Client: The target is a plasmid stabilization protein from Pseudomonadota, possibly a single domain of it. Its sequence is: MELIFARLAQAEIDEARRYYERQQRGLGDEFLREASLSAKRIREQPLAWQVEIEPVRRFLFNRFPYKMLYAIREERIVVLAVAHQHRDPEYWVDRIVA

The starting binder is a nanobody: QVQLVESGGGLVQAGGSLRLSCAASGFRVEYALTYWYRQAPGKEREWVAAILGGDGYTRYADSVKGRFTISRDNAKNTVYLQMNSLKPEDTAVYYCNVKRLPDITILAEYWGQGTQVTVSA

Predicted starting complex, target first:
Amino acid sequence: MELIFARLAQAEIDEARRYYERQQRGLGDEFLREASLSAKRIREQPLAWQVEIEPVRRFLFNRFPYKMLYAIREERIVVLAVAHQHRDPEYWVDRIVA
Amino acid sequence: QVQLVESGGGLVQAGGSLRLSCAASGFRVEYALTYWYRQAPGKEREWVAAILGGDGYTRYADSVKGRFTISRDNAKNTVYLQMNSLKPEDTAVYYCNVKRLPDITILAEYWGQGTQVTVSA
């Protein structure tokens, strides 16, 4: 099943990558590696991960305090947001309606 | 389809407590955004509390922080509002409000019929 990143989710990945690279050289690349691994695990088992707000599911990063929020639509996996784990869901819910 | 039924309202003396219930059907409360609102006579409807999504994040209006607690029982598909240290200004019709995503492109909103809470001095 194809997996795509919505434009705002792509921007969040890039913003986080730049933030971590400013903290320590190479840490931005480690963030990207974890984002890529997370996407791979979602593709392999798209229904295995916990529902946050139906039908949106979340995958929690291991090393970084981030989560990947995604849903299945029209036979594709759409990553809607890559967000800090502690942000409440209202911040991304409005992205869906727009 | 989706139904929300509030209950637990009534008459109570200032300083007392009530627990409101919002029994839901047609969706799972743990996978939606649930809010309590209230409307006093002659006033605009105002937000009171929220319990959000699978992690159960909670938020409260400043006027009720420390006195009201929102919670849910997923097995009963029911959201509660525990109201303690009630004041006459808490007198209102209390409404359960739910937002959910029947499709990732649609944010649907539902309201219950309301339950009256009256706090006497």
């Amino acid at each position: 099943m194809e997996l795509i990143f919505a434009r705002l989710a792509q921007a969040e990945i890039d913003e986080a990558r730049r933030y971590y690279e400013r903290q320590q050289r190479g840490l931005g690349d480690e963030f990207l590696r974890e984002a890529s691994l997370s996407a791979k695990r979602i593709r392999e088992q798209p229904l295995a991960w916990q529902v946050e707000i139906e039908p949106v599911r979340r995958f929690l990063f291991n090393r970084f305090p981030y989560k990947m929020l995604y849903a299945i639509r029209e036979e594709r996996i759409v990553v809607l947001a890559v967000a800090h784990q502690h942000r409440d869901p209202e911040y991304w819910v409005d992205r869906i309606v727009a | 389809q989706v139904q929300l039924v509030e209950s637990g309202g009534g008459l109570v003396q200032a300083g007392g407590s009530l627990r409101l219930s919002c029994a839901a059907s047609g969706f799972r409360v743990e996978y939606a955004l649930t809010y309590w609102y209230r409307q006093a006579p002659g006033k605009e409807r105002e937000w009171v509390a929220a319990i959000l999504g699978g992690d159960g994040y909670t938020r409260y209006a400043d006027s009720v922080k420390g006195r009201f607690t929102i919670s849910r029982d997923n097995a009963k598909n029911t959201v509660y509002l525990q109201m303690n240290s009630l004041k006459p200004e808490d007198t209102a019709v209390y409404y359960c409000n739910v937002k959910r995503l029947p499709d990732i492109t649609i944010l649907a909103e539902y309201w219950g019929q309301g339950t009256q809470v009256t706090v006497s001095a």

How does it sit on the target?

Consultant: It has no reliably predicted position, so I cannot assign it contacts. All structures and outcomes here come from computer prediction, not from experiment. Residues are numbered sequentially along each chain, without an antibody scheme.

Client: The first trial is Y31L, in the binder's CDR1. What does it do?

Consultant: Y31 has no dependable contacts to go by. The variant is inferior by the score and also lacks a settled pose, so the structure offers no explanation. The start remains the working design.

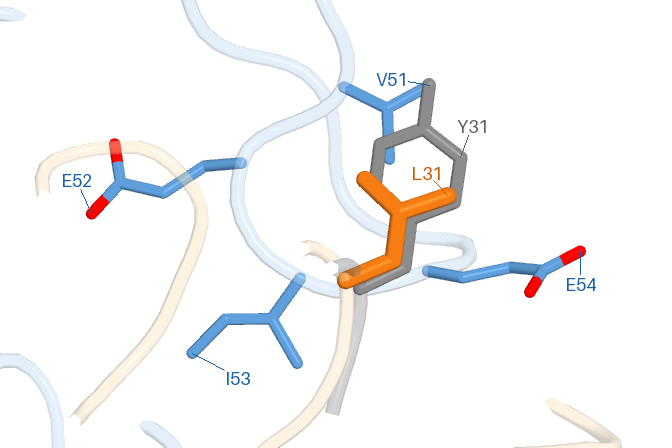
Y31L near target V51, E52, I53 and E54, with the old side chain gray, the new one orange and the target blue. The close-ups each come from a single predicted structure, whose polar contacts are dashed; only those that persist from model to model count as bonds in the text.

Client: What about G54P/Y57L, in CDR2?

Consultant: Neither original residue has a known partner. The predicted effect is negative, and the binder's position stays uncertain. I cannot separate the two changes, and neither is kept.

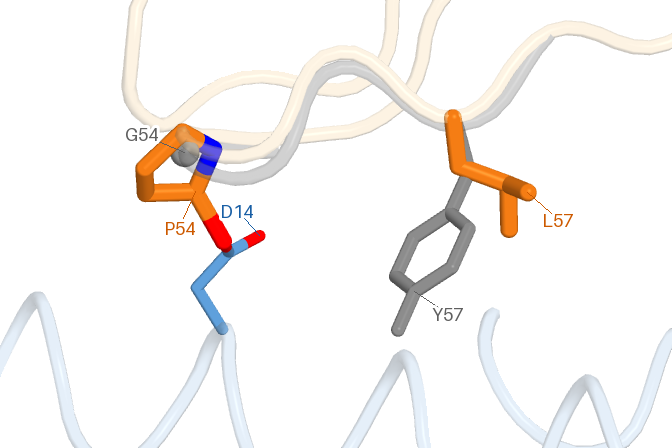
G54P/Y57L near target D14, with the old binder overlaid on the new pose.

Client: And L33G, in CDR1?

Consultant: L33 has no assignable contacts either. The modelled interaction gets weaker, so leucine stays. Glycine removes a hydrophobic side chain and adds flexibility, but without a trustworthy pose either cause is a guess.

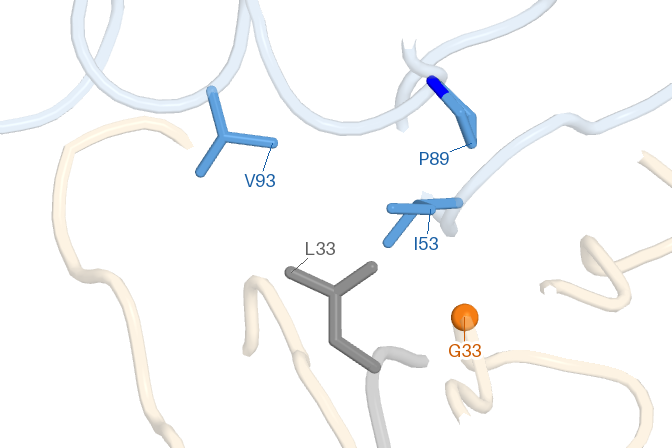
L33G near target I53, P89 and V93.

Client: How does L52I/Y57F in CDR2 fare?

Consultant: Again the old residues have no established partners. Predicted affinity increases greatly, and this becomes the working design, now with a confident pose. Binder I52 rests against target P89 and E90, in a helix, and binder F57 against D88 and P89. Branching the side chain differently and removing a hydroxyl may give a snugger nonpolar fit around that proline, though the pair shares the credit.

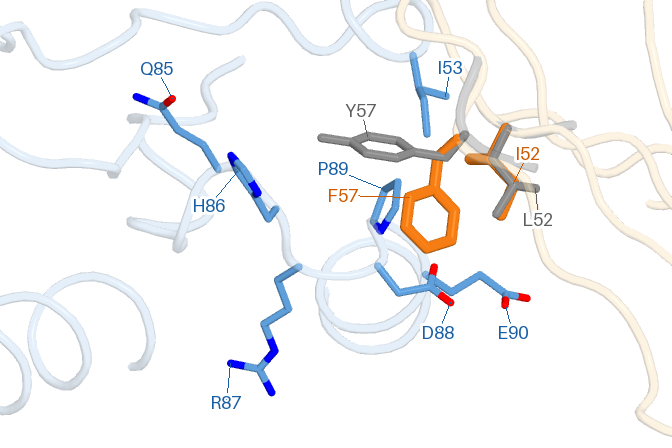
L52I/Y57F near target I53 and the stretch from Q85 to E90.

Client: What does Y31K do on that design?

Consultant: Binder Y31 lies against V51 and E54 in a target loop, with a backbone hydrogen bond to E54. The change is predicted to be severely damaging, and the defined pose is lost. Lysine might seem suited to a nearby glutamate, but a flat ring probably packs better here. Tyrosine stays.

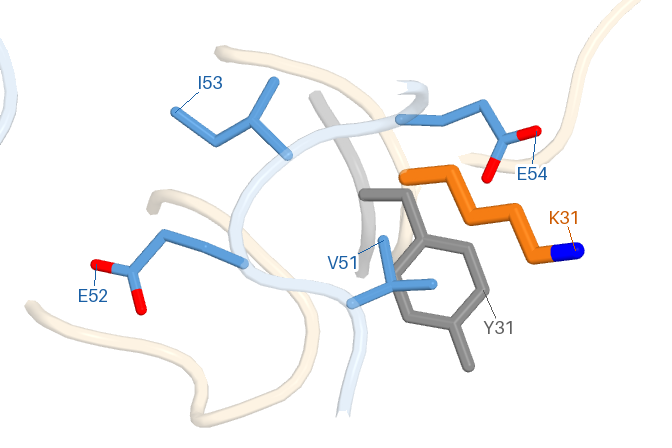
Y31K near target V51, E52, I53 and E54.

Client: What about D55F/T105G?

Consultant: Binder D55, in CDR2, forms a salt bridge with target R58 but sits near the like-charged E52. T105, in CDR3, only grazes target R73, I96 and V97. The pair is far inferior by the score, has no reliable placement and is dropped. Losing the salt bridge or loosening CDR3 could each be responsible.

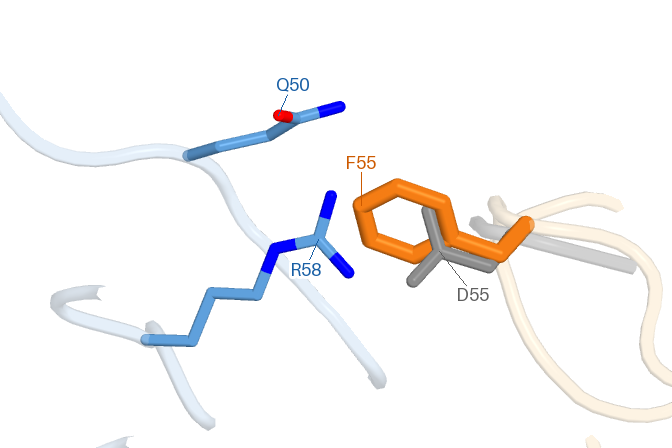
D55F near target Q50 and R58, overlaid on the earlier design's pose.

Client: And R59I/L107W?

Consultant: Binder R59, in CDR2, makes salt bridges with target D88 and E90, while L107, in CDR3, leans on target V97. The modelled interaction gets much weaker and the pose becomes uncertain, so both are discarded. Isoleucine cannot pair with the acids, and tryptophan may crowd the helix, but neither effect is isolated.

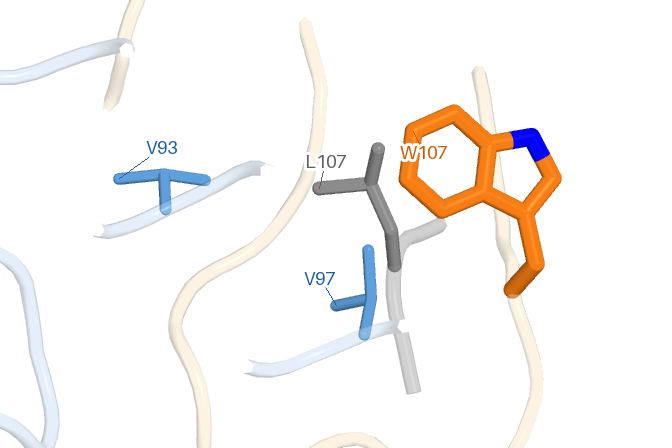
L107W near target V93 and V97, overlaid on the earlier design's pose.

Client: What happens with I104T, in CDR3?

Consultant: Binder I104 covers target P55, A71 and R73. Predicted affinity decreases sharply, and no clear pose remains. Threonine is smaller and more polar, which probably leaves this patch poorly covered. Isoleucine is retained.

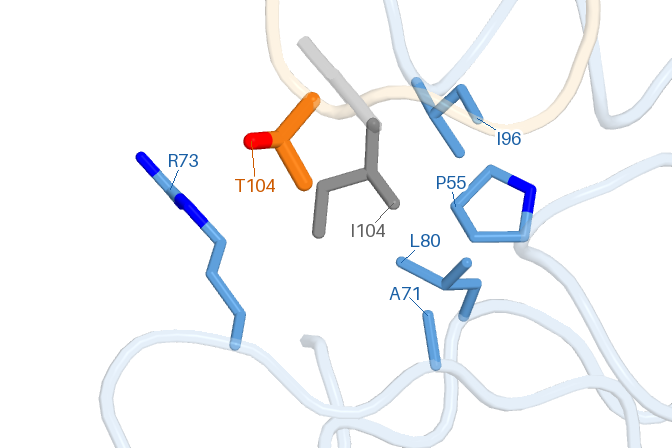
I104T near target P55, A71, R73, L80 and I96, overlaid on the earlier design's pose.

Client: Suppose the change is F57M?

Consultant: Binder F57 sits against target D88 and P89. The predicted effect is strongly negative, leaving the binder without a settled position. Methionine is hydrophobic too, so the ring's flat, rigid face seems to matter. F57 stays.

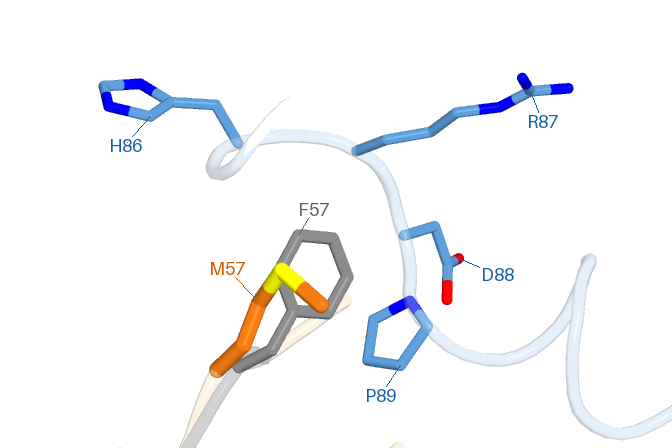
F57M near target H86, R87, D88 and P89, overlaid on the earlier design's pose.

Client: And I52V?

Consultant: Binder I52 contacts target P89 and E90. Valine is far inferior by the score, with no dependable pose, and is rejected. It is only one carbon smaller, which suggests that the packing here needs isoleucine's full reach.

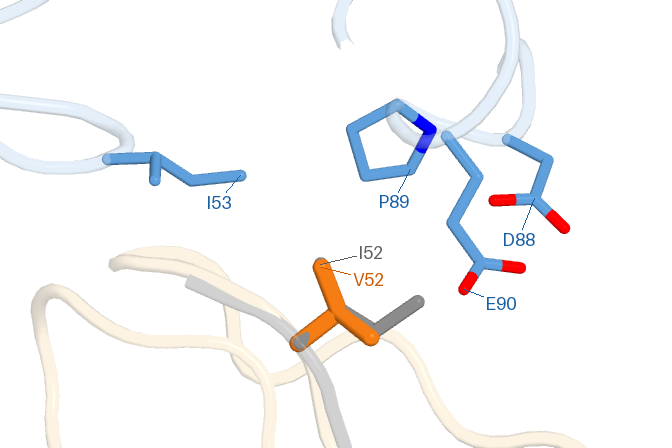
I52V near target I53, D88, P89 and E90.

Client: How about Y35L, in CDR1?

Consultant: Binder Y35 both presses against target E90 and hydrogen bonds to it. The modelled interaction gets much weaker, and the placement is no longer trustworthy. Leucine has neither the hydroxyl nor the ring, a likely reason. Y35 remains.

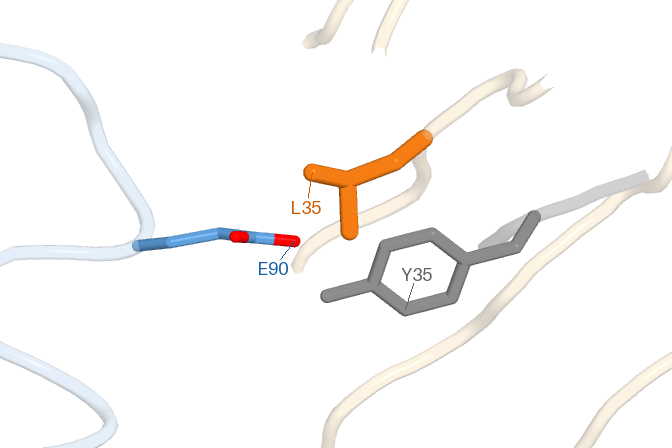
Y35L near target E90.

Client: What does F57S do?

Consultant: It replaces the binder's ring against target D88 and P89. This is predicted to be highly damaging, again without a firm pose, so it is not kept. Serine offers little packing surface, and together with methionine it points to a need for the ring.

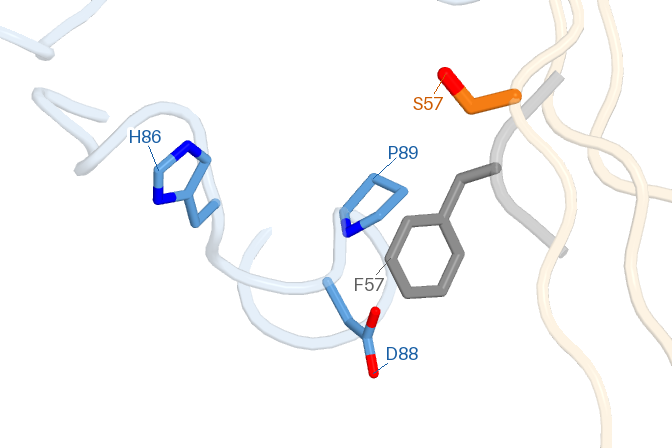
F57S near target H86, D88 and P89.

Client: What about D55F/T58I, in CDR2?

Consultant: Binder D55 pairs with target R58 and lies near E52, while binder T58 has no consistent partner. Predicted affinity increases, and this becomes the working design. Binder F55 packs against target Q50, E52 and R58, and I58 still makes no lasting contact. Added packing and relief of charge repulsion may outweigh the lost salt bridge. That makes T105G the likelier problem in the earlier pair, although I58 could be helping indirectly.

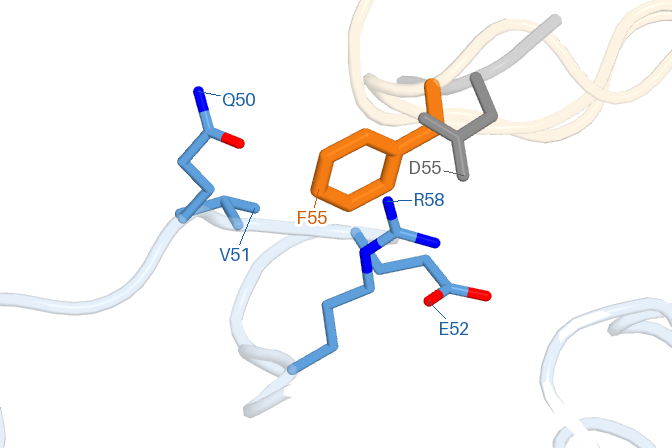
D55F near target Q50, V51, E52 and R58.

Client: And Y31H?

Consultant: Binder Y31 still touches target V51 and E54, with its backbone bond to E54. Histidine is superior by the score and joins the working design. It keeps those contacts, while binder F57 gains target R87 and binder L101 gains target I53. Unlike leucine or lysine, it preserves a flat ring, and its smaller size may let the binder settle closer.

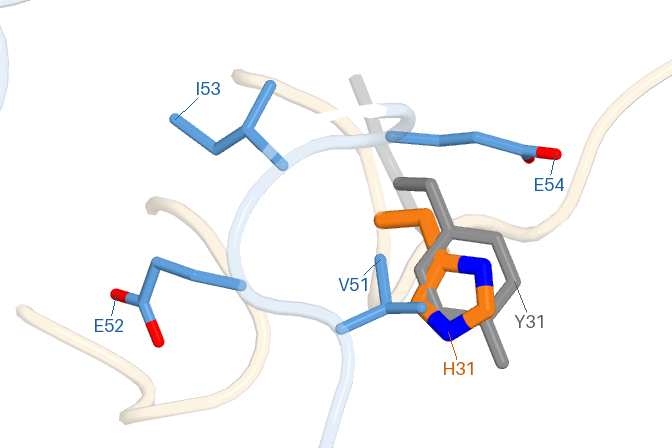
Y31H near target V51, E52, I53 and E54.

Client: What follows from G54D/L107Y?

Consultant: Binder G54 makes a backbone hydrogen bond with target E52, and binder L107 touches target V97. Predicted affinity decreases steeply, the pose is undefined, and neither change is kept. Aspartate could distort the backbone or repel E52, and tyrosine could be too bulky. Both trials with an aromatic at 107 lose, but each includes another change.

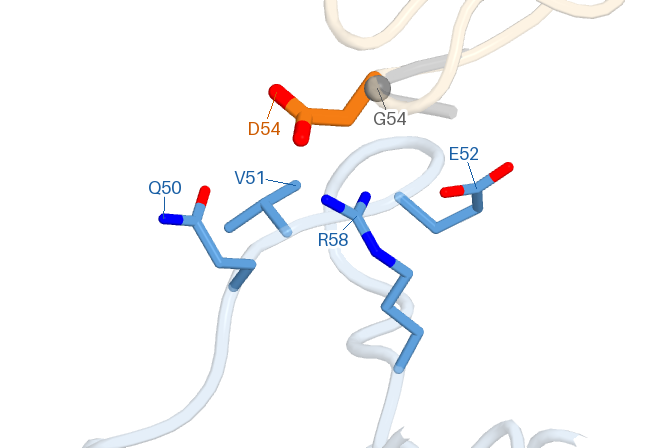
G54D near target Q50, V51, E52 and R58, overlaid on the earlier design's pose.

Client: And P102L, in CDR3?

Consultant: Binder P102 has no regular contact with the target. The change is predicted to be advantageous and is carried forward. L102 makes no regular contact either, but binder D103 gains a salt bridge with target R73, and L107 now reaches target V93. Removing proline's constraint may let the loop position its neighbors better.

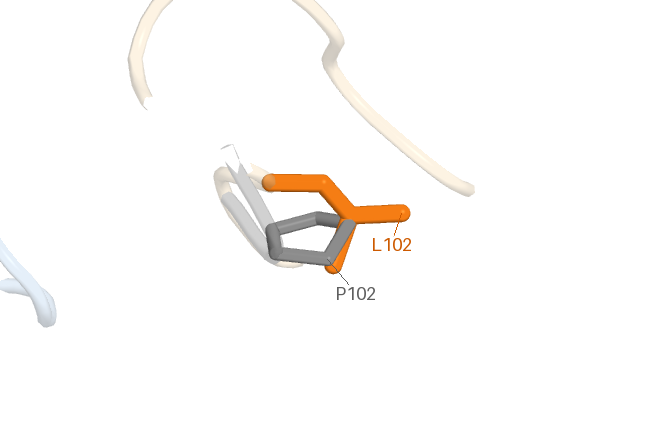
P102L, with no target residue near enough to be drawn.

Client: Which design is best overall?

Consultant: The one with Y31H/L52I/D55F/Y57F/T58I/P102L, which is far superior to the start by the score and has a confidently predicted interface. Its sequence is: QVQLVESGGGLVQAGGSLRLSCAASGFRVEHALTYWYRQAPGKEREWVAAIIGGFGFIRYADSVKGRFTISRDNAKNTVYLQMNSLKPEDTAVYYCNVKRLLDITILAEYWGQGTQVTVSA

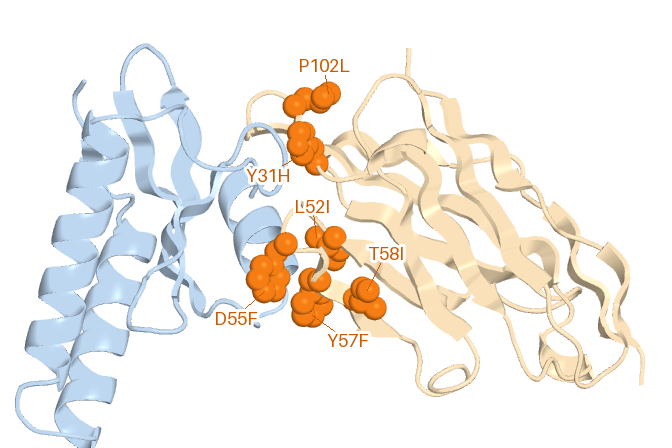
The final complex, with the target pale blue, the binder pale orange and side chains that differ from the start as orange spheres.

Client: So what does this target want from a binder?

Consultant: The predictions favor close nonpolar packing supported by specific polar bonds. Around target R87 to E90, that means binder I52 and the ring of F57 against P89, Y35 hydrogen bonding to E90, and R59 bridging D88 and E90.

Along the target's V51 to E54 loop, they favor a compact ring at binder 31, backbone hydrogen bonds from H31 and G54, and L33 and L101 against I53. Binder F55 finishes with a backbone hydrogen bond to target E52 and packing on H86.

In CDR3, they favor I104 over target P55, R73 and L80, D103 paired with R73, L107 against V93 and V97, and leucine over proline at 102.

They argue against smaller side chains at binder 52 and 104, and against losing the ring at 31, 35 or 57. Changing G54 or R59, putting glycine at 105 and enlarging 107 also look risky, though the evidence comes only from paired changes.